How can a small protein cover a greasy patch ringed with charges? On the ATP synthase delta subunit from Chlorobium limicola, the site mixes aromatic and aliphatic side chains with lysines, arginines and glutamates, and a binder must accommodate them all.

Target: MSSLIASRRYAWALLSAAEEGQFLDQATDALNSIKETLANSRDLVHVLRSPLINGDKKTHILEEVFKEIAGEKVMIFLRLLAHKKRAGQLPEIIGEYQKLLDEKNGVINVSINSAVMLSDEQAKDLVNKLANYTGKKVRAKMKLEEALLGGVTVKIEDTIIDGSVRHQLQMMKKFLLAGKL

Starting 68-residue minibinder: KKKKKKKKKKKKYKKLIKEAAKKSGGNPEEVADMILQMLDEDDDDDEDDVILIMAAILVYSEIKNKQQ

The two are predicted to dock like this:
């Protein structure tokens, strides 16, 4: 019943079909294009989420908007989502698809917010340190966030690390050594 | 356990879709209607629905491409 759990299951179905049918690159490219279209149109997302619009109408809308960019296999997926009344979850499903793809590829996503602009060298050094720490490939987004009162915030997926990955490790280490009871 | 059960059910759905295509003479619209009817059955388990959707993507696109 949770929309996140369902979204992950539908994303898994598409990813698994794309792997088995050998259209993973095409599916991924299609979903990236769909994600961009949804991000640029609040009206489209609102329509897909509306309970007042039935699945046949949502299917027609999805075909009209995405026919040229989805490809046949992804379009079949979109039609079936609309039939199951999950078309409104399409943004979340695409997000879960990307998470599953990154997990498969050993990639982690990192957001780096800084009060001051990092040089390319500083950013590269931070990315390399994170890759060494995690043992994974790092995809980093850099943001200048002047509202920060100093320092750098690093978010690894859903975890925010203020200033240093070492601080997060120290907190987890202290928790484990204390033998929590 | 669950992986084995999902794989078996996927094969079941793929077989059912292929049999419907044979009986319909490969008519994509009739196969699509059957897939939608299978999704509407009383067993509204999201887990089964996603397995059926995966099977449909894999098999139905092949059926539709043969008509083109």
């Amino acid at each position: 019943m949770s929309s996140l759990i369902a979204s992950r299951r539908y994303a898994w179905a598409l990813l698994s079909a794309a792997e088995e049918g050998q259209f993973l690159d095409q599916a991924t490219d299609a979903l990236n294009s769909i994600k961009e279209t949804l991000a640029n149109s609040r009206d489209l997302v609102h329509v897909l989420r509306s309970p007042l619009i039935n699945g046949d109408k949502k299917t027609h809308i999805l075909e009209e908007v995405f026919k040229e960019i989805a490809g046949e296999k992804v379009m079949i997926f979109l039609r079936l989502l609309a039939h199951k009344k999950r078309a409104g979850q399409l943004p979340e499903i695409i997000g879960e698809y990307q998470k599953l793809l990154d997990e498969k590829n050993g990639v982690i996503n990192v957001s780096i917010n800084s009060a001051v602009m990092l040089s390319d060298e500083q950013a590269k050094d931070l990315v390399n340190k994170l890759a060494n720490y995690t043992g994974k490939k790092v995809r980093a987004k850099m943001k200048l966030e002047e509202a920060l009162l100093g320092g750098v915030t690093v978010k690894i997926e859903d975890t925010i690390i203020d200033g240093s990955v070492r601080h997060q490790l120290q907190m987890m280490k202290k928790f484990l050594l204390a033998g929590k009871l | 356990k669950k992986k084995k059960k999902k794989k078996k059910k996927k094969k079941k759905y793929k077989k059912l879709i292929k049999e419907a295509a044979k009986k319909s003479g490969g008519n994509p619209e009739e196969v699509a209607d059957m897939i939608l009817q299978m999704l509407d059955e009383d067993d509204d388990d999201d887990e089964d629905d996603v397995i059926l959707i995966m099977a449909a993507i894999l098999v139905y696109s092949e059926i539709k491409n043969k008509q083109q």

Every structure and binding effect here is a computer prediction, not a measurement. Each mutant is built on, and compared with, the best design so far, called the template.

## Mutant 1

Q: Binder M54, in helix 3, rests on target W12, A13, S16 and A17. Does M54K reduce predicted affinity?

A: Yes, it seems to decrease, and the template stays. No reliable bound arrangement emerges. In this background, a charge may be a poor substitute for methionine's nonpolar contact.

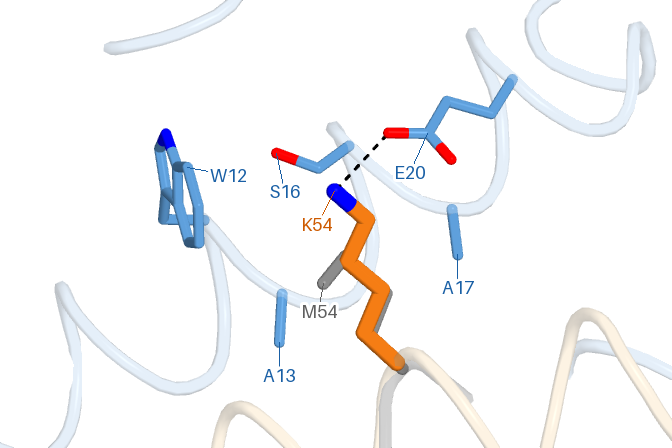
M54K beside target W12, A13, S16, A17 and E20, with the old side chain gray, the new orange and target residues blue. The close-ups each come from a single predicted structure, whose polar contacts are dashed; a bond that most other predictions lack is treated as absent in the text.

## Mutant 2

Q: D46, in helix 3, forms a salt bridge with target R86. Is the D46I mutant predicted to bind less or more avidly?

A: More avidly, so it becomes the template. Isoleucine meets target A6, R9 and Y10, while binder E47 pairs with R9. Covering nonpolar surface apparently outweighs the lost bridge.

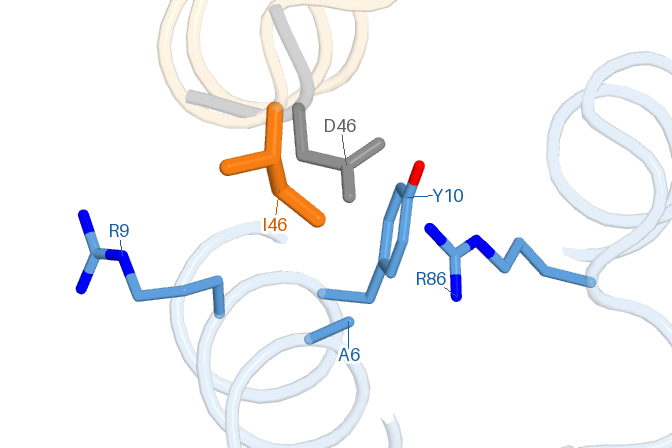
D46I with target A6, R9, Y10 and R86.

## Mutant 3

Q: A32, in helix 2, grazes target R79. Does A32D strengthen or weaken the modelled complex?

A: It weakens it and is dropped. Aspartate does form a salt bridge with R79, but perhaps this cannot repay the cost of stripping water from the carboxylate.

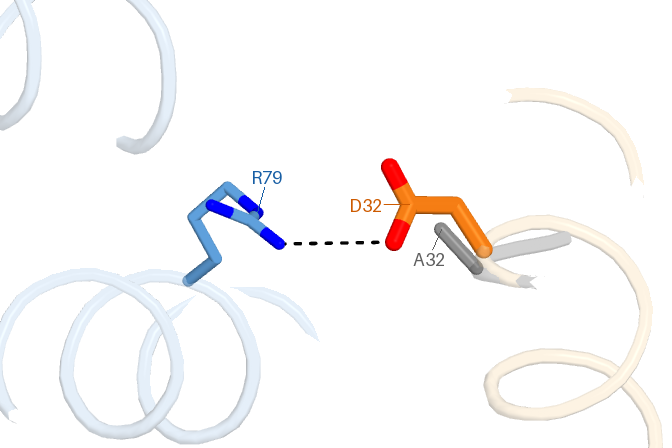
A32D with target R79.

## Mutant 4

Q: I53, in helix 3, nestles against target Y10, F77 and L80. Before ordering I53V, should I expect better or worse binding?

A: Far worse predicted binding, so I53 stays. Valine touches target A13, F77 and L80 but misses Y10, and binder I57 loses F77. The shorter side chain probably underfills this hydrophobic spot.

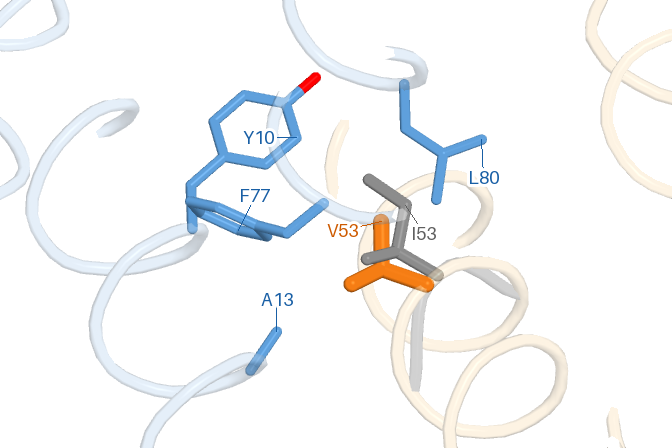
I53V with target Y10, A13, F77 and L80.

## Mutant 5

Q: In helix 3, I46 touches target A6, R9 and Y10, I51 has no consistent partner, and S61 touches target K73. Does I46D + I51L + S61A reduce predicted affinity?

A: Yes, sharply, and the template stays. No dependable complex appears. Undoing the helpful isoleucine at 46 is a plausible cause, though the simultaneous changes prevent assigning blame.

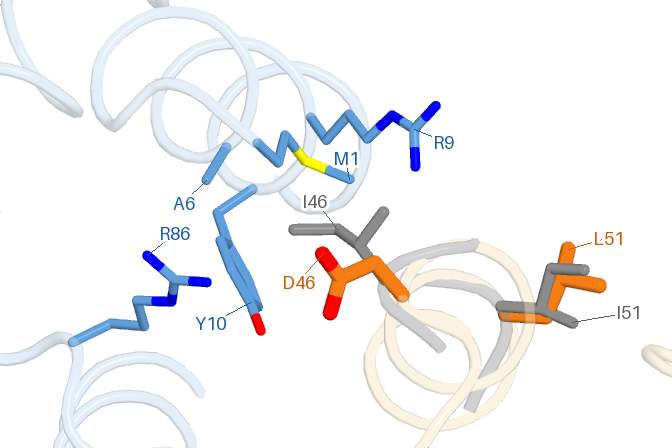
I46D + I51L with target M1, A6, R9, Y10 and R86.

## Mutant 6

Q: Returning to I53, against target Y10, F77 and L80, is I53M predicted to bind less or more avidly?

A: Less avidly, so isoleucine remains. Methionine keeps F77 and L80 and reaches target A13 and L14. Yet, like valine, it loses Y10, and binder I57 loses F77. Shape seems to matter beyond greasiness.

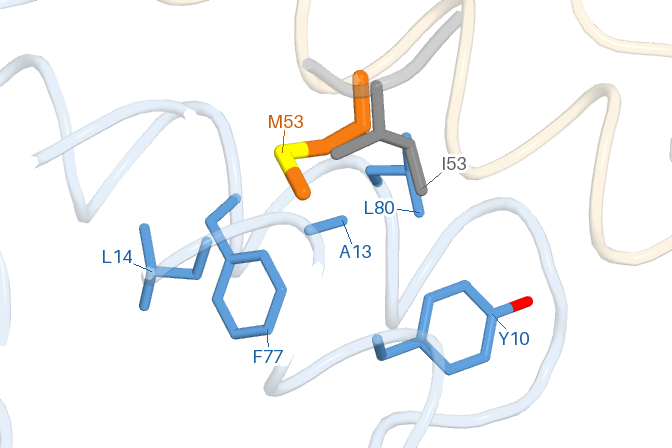
I53M with target Y10, A13, L14, F77 and L80.

## Mutant 7

Q: S61 lies against target K73. Does S61E strengthen or weaken the modelled complex?

A: It weakens it, and serine stays. Glutamate touches K73 without forming a salt bridge, and binder I57 and K64 lose target F77 and E72, respectively. A longer, acidic side chain may fit poorly so near E72.

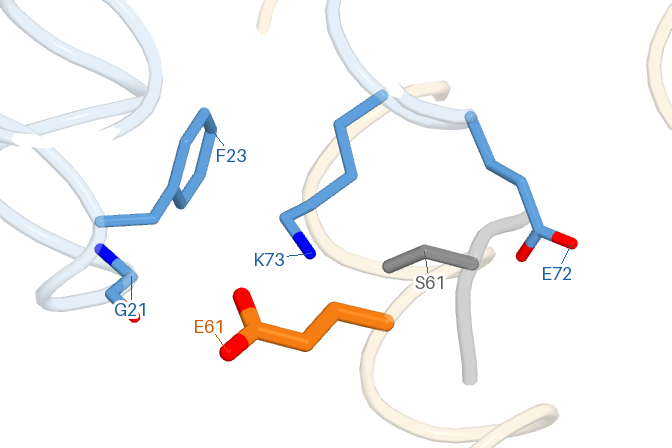
S61E with target G21, F23, E72 and K73.

## Mutant 8

Q: L36, in helix 2, leans on target H83 and makes a backbone hydrogen bond to it. Would L36N be expected to bind better or worse?

A: Worse; predicted binding drops, and leucine stays. Asparagine preserves both interactions, so the contacts offer little explanation. It may be that asparagine supports the helix less well.

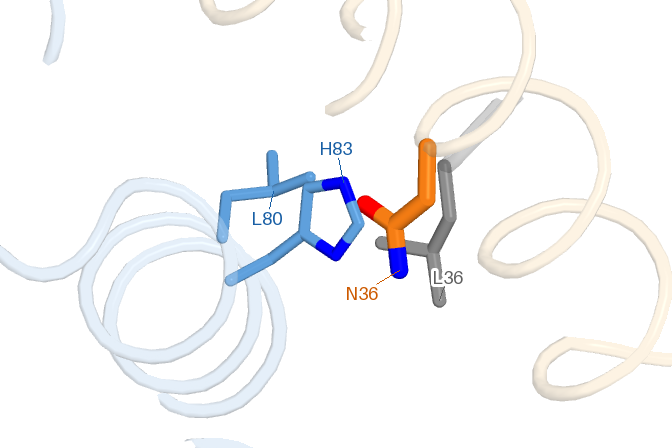
L36N with target L80 and H83.

## Mutant 9

Q: V50, in helix 3, sits against target R9, W12 and A13. Does V50W reduce predicted affinity?

A: Yes, greatly, and it is discarded. No convincing bound arrangement is found, probably because the indole ring is too large for this space.

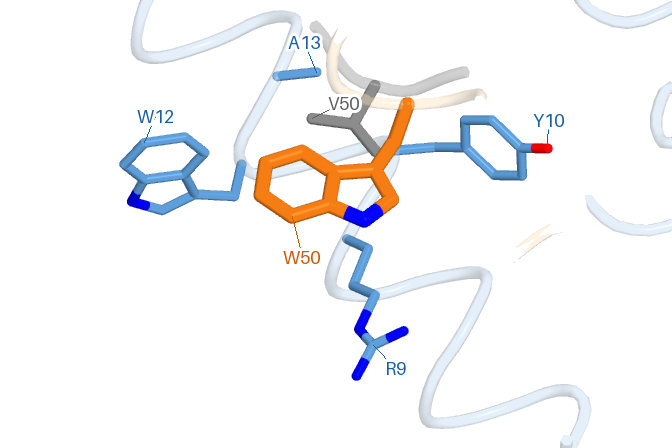
V50W with target R9, Y10, W12 and A13.

## Mutant 10

Q: In helix 3, L52 has no regular target contact, M54 touches target W12 and A13, and S61 touches target K73. Is L52F + M54K + S61A predicted to bind less or more avidly?

A: More avidly, and all three carry forward. K54 lies along target W12 and A17, hydrogen-bonds to S16 and pairs with E20, which binder K14 releases. A61 keeps K73, F52 has no steady partner, and binder D33 gains a salt bridge to target R79.

M54K alone hurt the starting design, so its effect seems to depend on its surroundings, now including I46. No single change can take the credit.

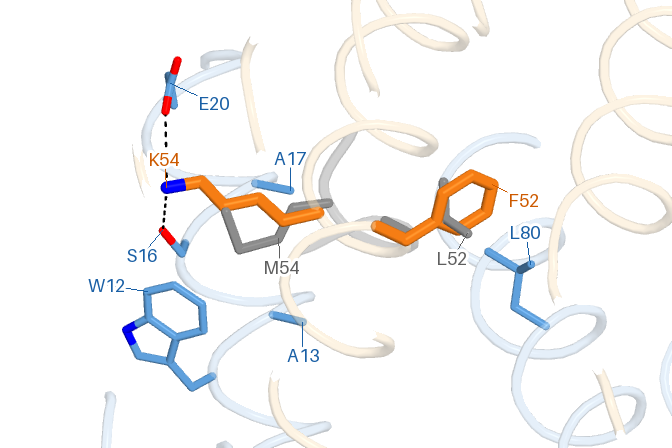
M54K + L52F with target W12, A13, S16, A17, E20 and L80.

## Mutant 11

Q: V50 now touches target R9, Y10, W12 and A13. Does V50T strengthen or weaken the modelled complex?

A: It strengthens it and becomes the template. Threonine stays against R9, Y10 and W12 and adds a hydrogen bond to R9. Offering a hydroxyl at roughly valine's size likely suits this tight, partly polar spot.

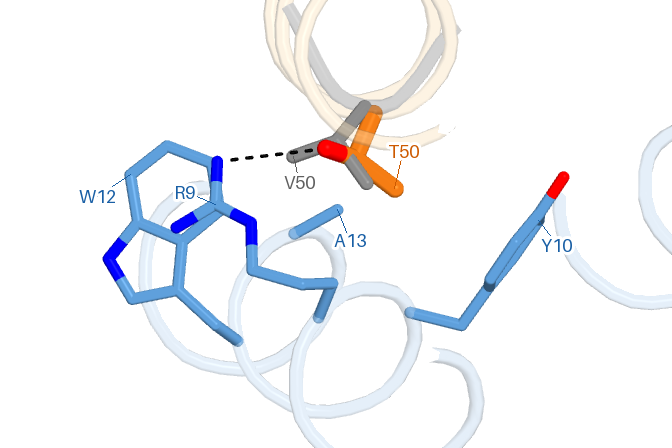
V50T with target R9, Y10, W12 and A13.

## Mutant 12

Q: Binder K10, in helix 1, forms a salt bridge with target E20. If I order K10V, should I expect better or worse binding?

A: Better; predicted binding improves, and valine is kept. It makes no lasting target contact, so the contacts leave the gain unexplained. With binder K54 also paired to E20, the old bridge may be dispensable.

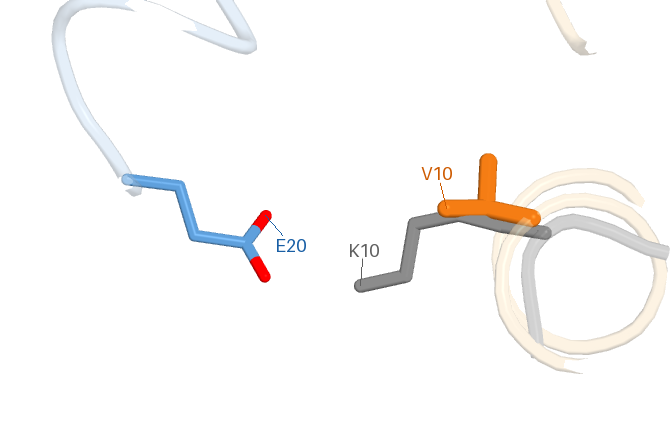
K10V with target E20.

## Mutant 13

Q: A32 now brushes target I76 and R79. Does A32D reduce predicted affinity on this template?

A: Yes, steeply, so alanine stays. Aspartate only skims R79, binder E29 and D33 lose their bridges to it, and binder I35 loses target L80. As before, the position seems ill suited to a carboxylate, which here may also unsettle its acidic neighbors.

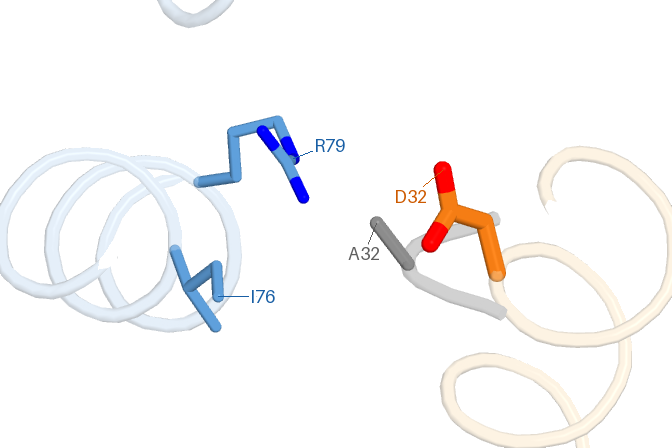
A32D with target I76 and R79.

## Mutant 14

Q: Binder K6, in helix 1, touches target W12 and sits near the similarly charged R9. Is K6R predicted to bind less or more avidly?

A: About equally avidly, so the template stands. Arginine keeps both the W12 contact and the positive charge near R9, which probably explains the tie.

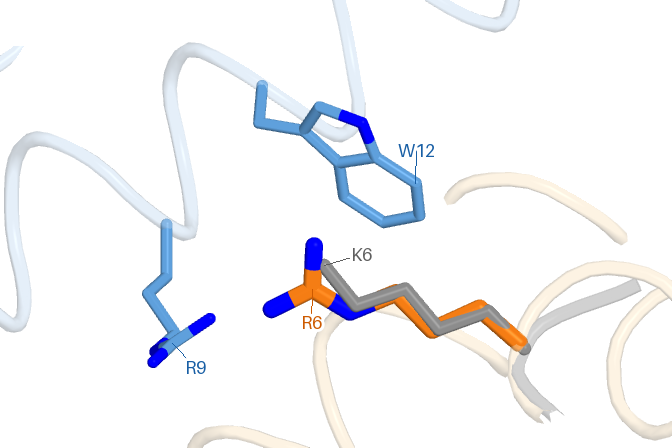
K6R with target R9 and W12.

## Mutant 15

Q: D44, in the loop before helix 3, forms a salt bridge with target R86. Does D44N strengthen or weaken the modelled complex?

A: Neither, to any real degree, and aspartate stays. Asparagine finds no stable partner, suggesting that this bridge contributes little.

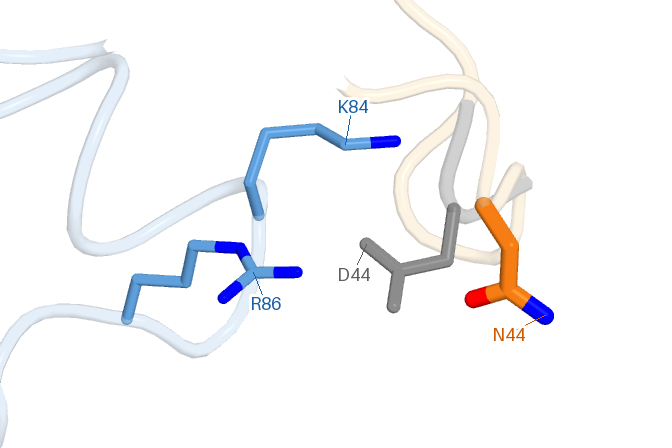
D44N with target K84 and R86.

## What this target wants

The best design carries K10V + D46I + V50T + L52F + M54K + S61A and is predicted to bind far better than the start.

Final sequence: KKKKKKKKKVKKYKKLIKEAAKKSGGNPEEVADMILQMLDEDDDDIEDDTIFIKAAILVYAEIKNKQQ

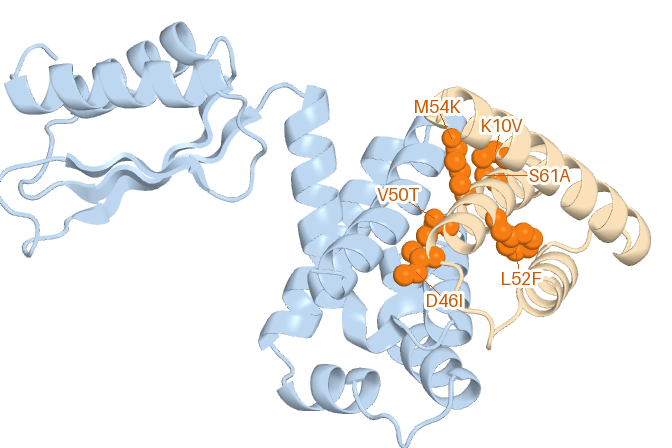
The final complex, target pale blue and binder pale orange, with side chains that differ from the start as orange spheres.

The predictions favor a closely fitted hydrophobic face on helix 3. Binder I53 covers target Y10, A13, F77 and L80, the unvaried I57 covers L14, A17, F23 and F77, and I46 extends the face to A6 and R9. Position 50 favors something compact, with threonine best among those tried. Lysine at 54, reaching target S16 and E20, and alanine at 61 have support only in combination with F52.

On helix 2, the predictions favor leucine at 36, against target R79, L80 and H83, and alanine at 32, with E29 and D33 supplying the acids for R79.

They disfavor valine or methionine at 53, tryptophan at 50, asparagine at 36, aspartate at 32 or 46, and glutamate at 61. Avoid chasing salt bridges for their own sake: those from binder positions 10, 44 and 46 can each be given up without a predicted penalty.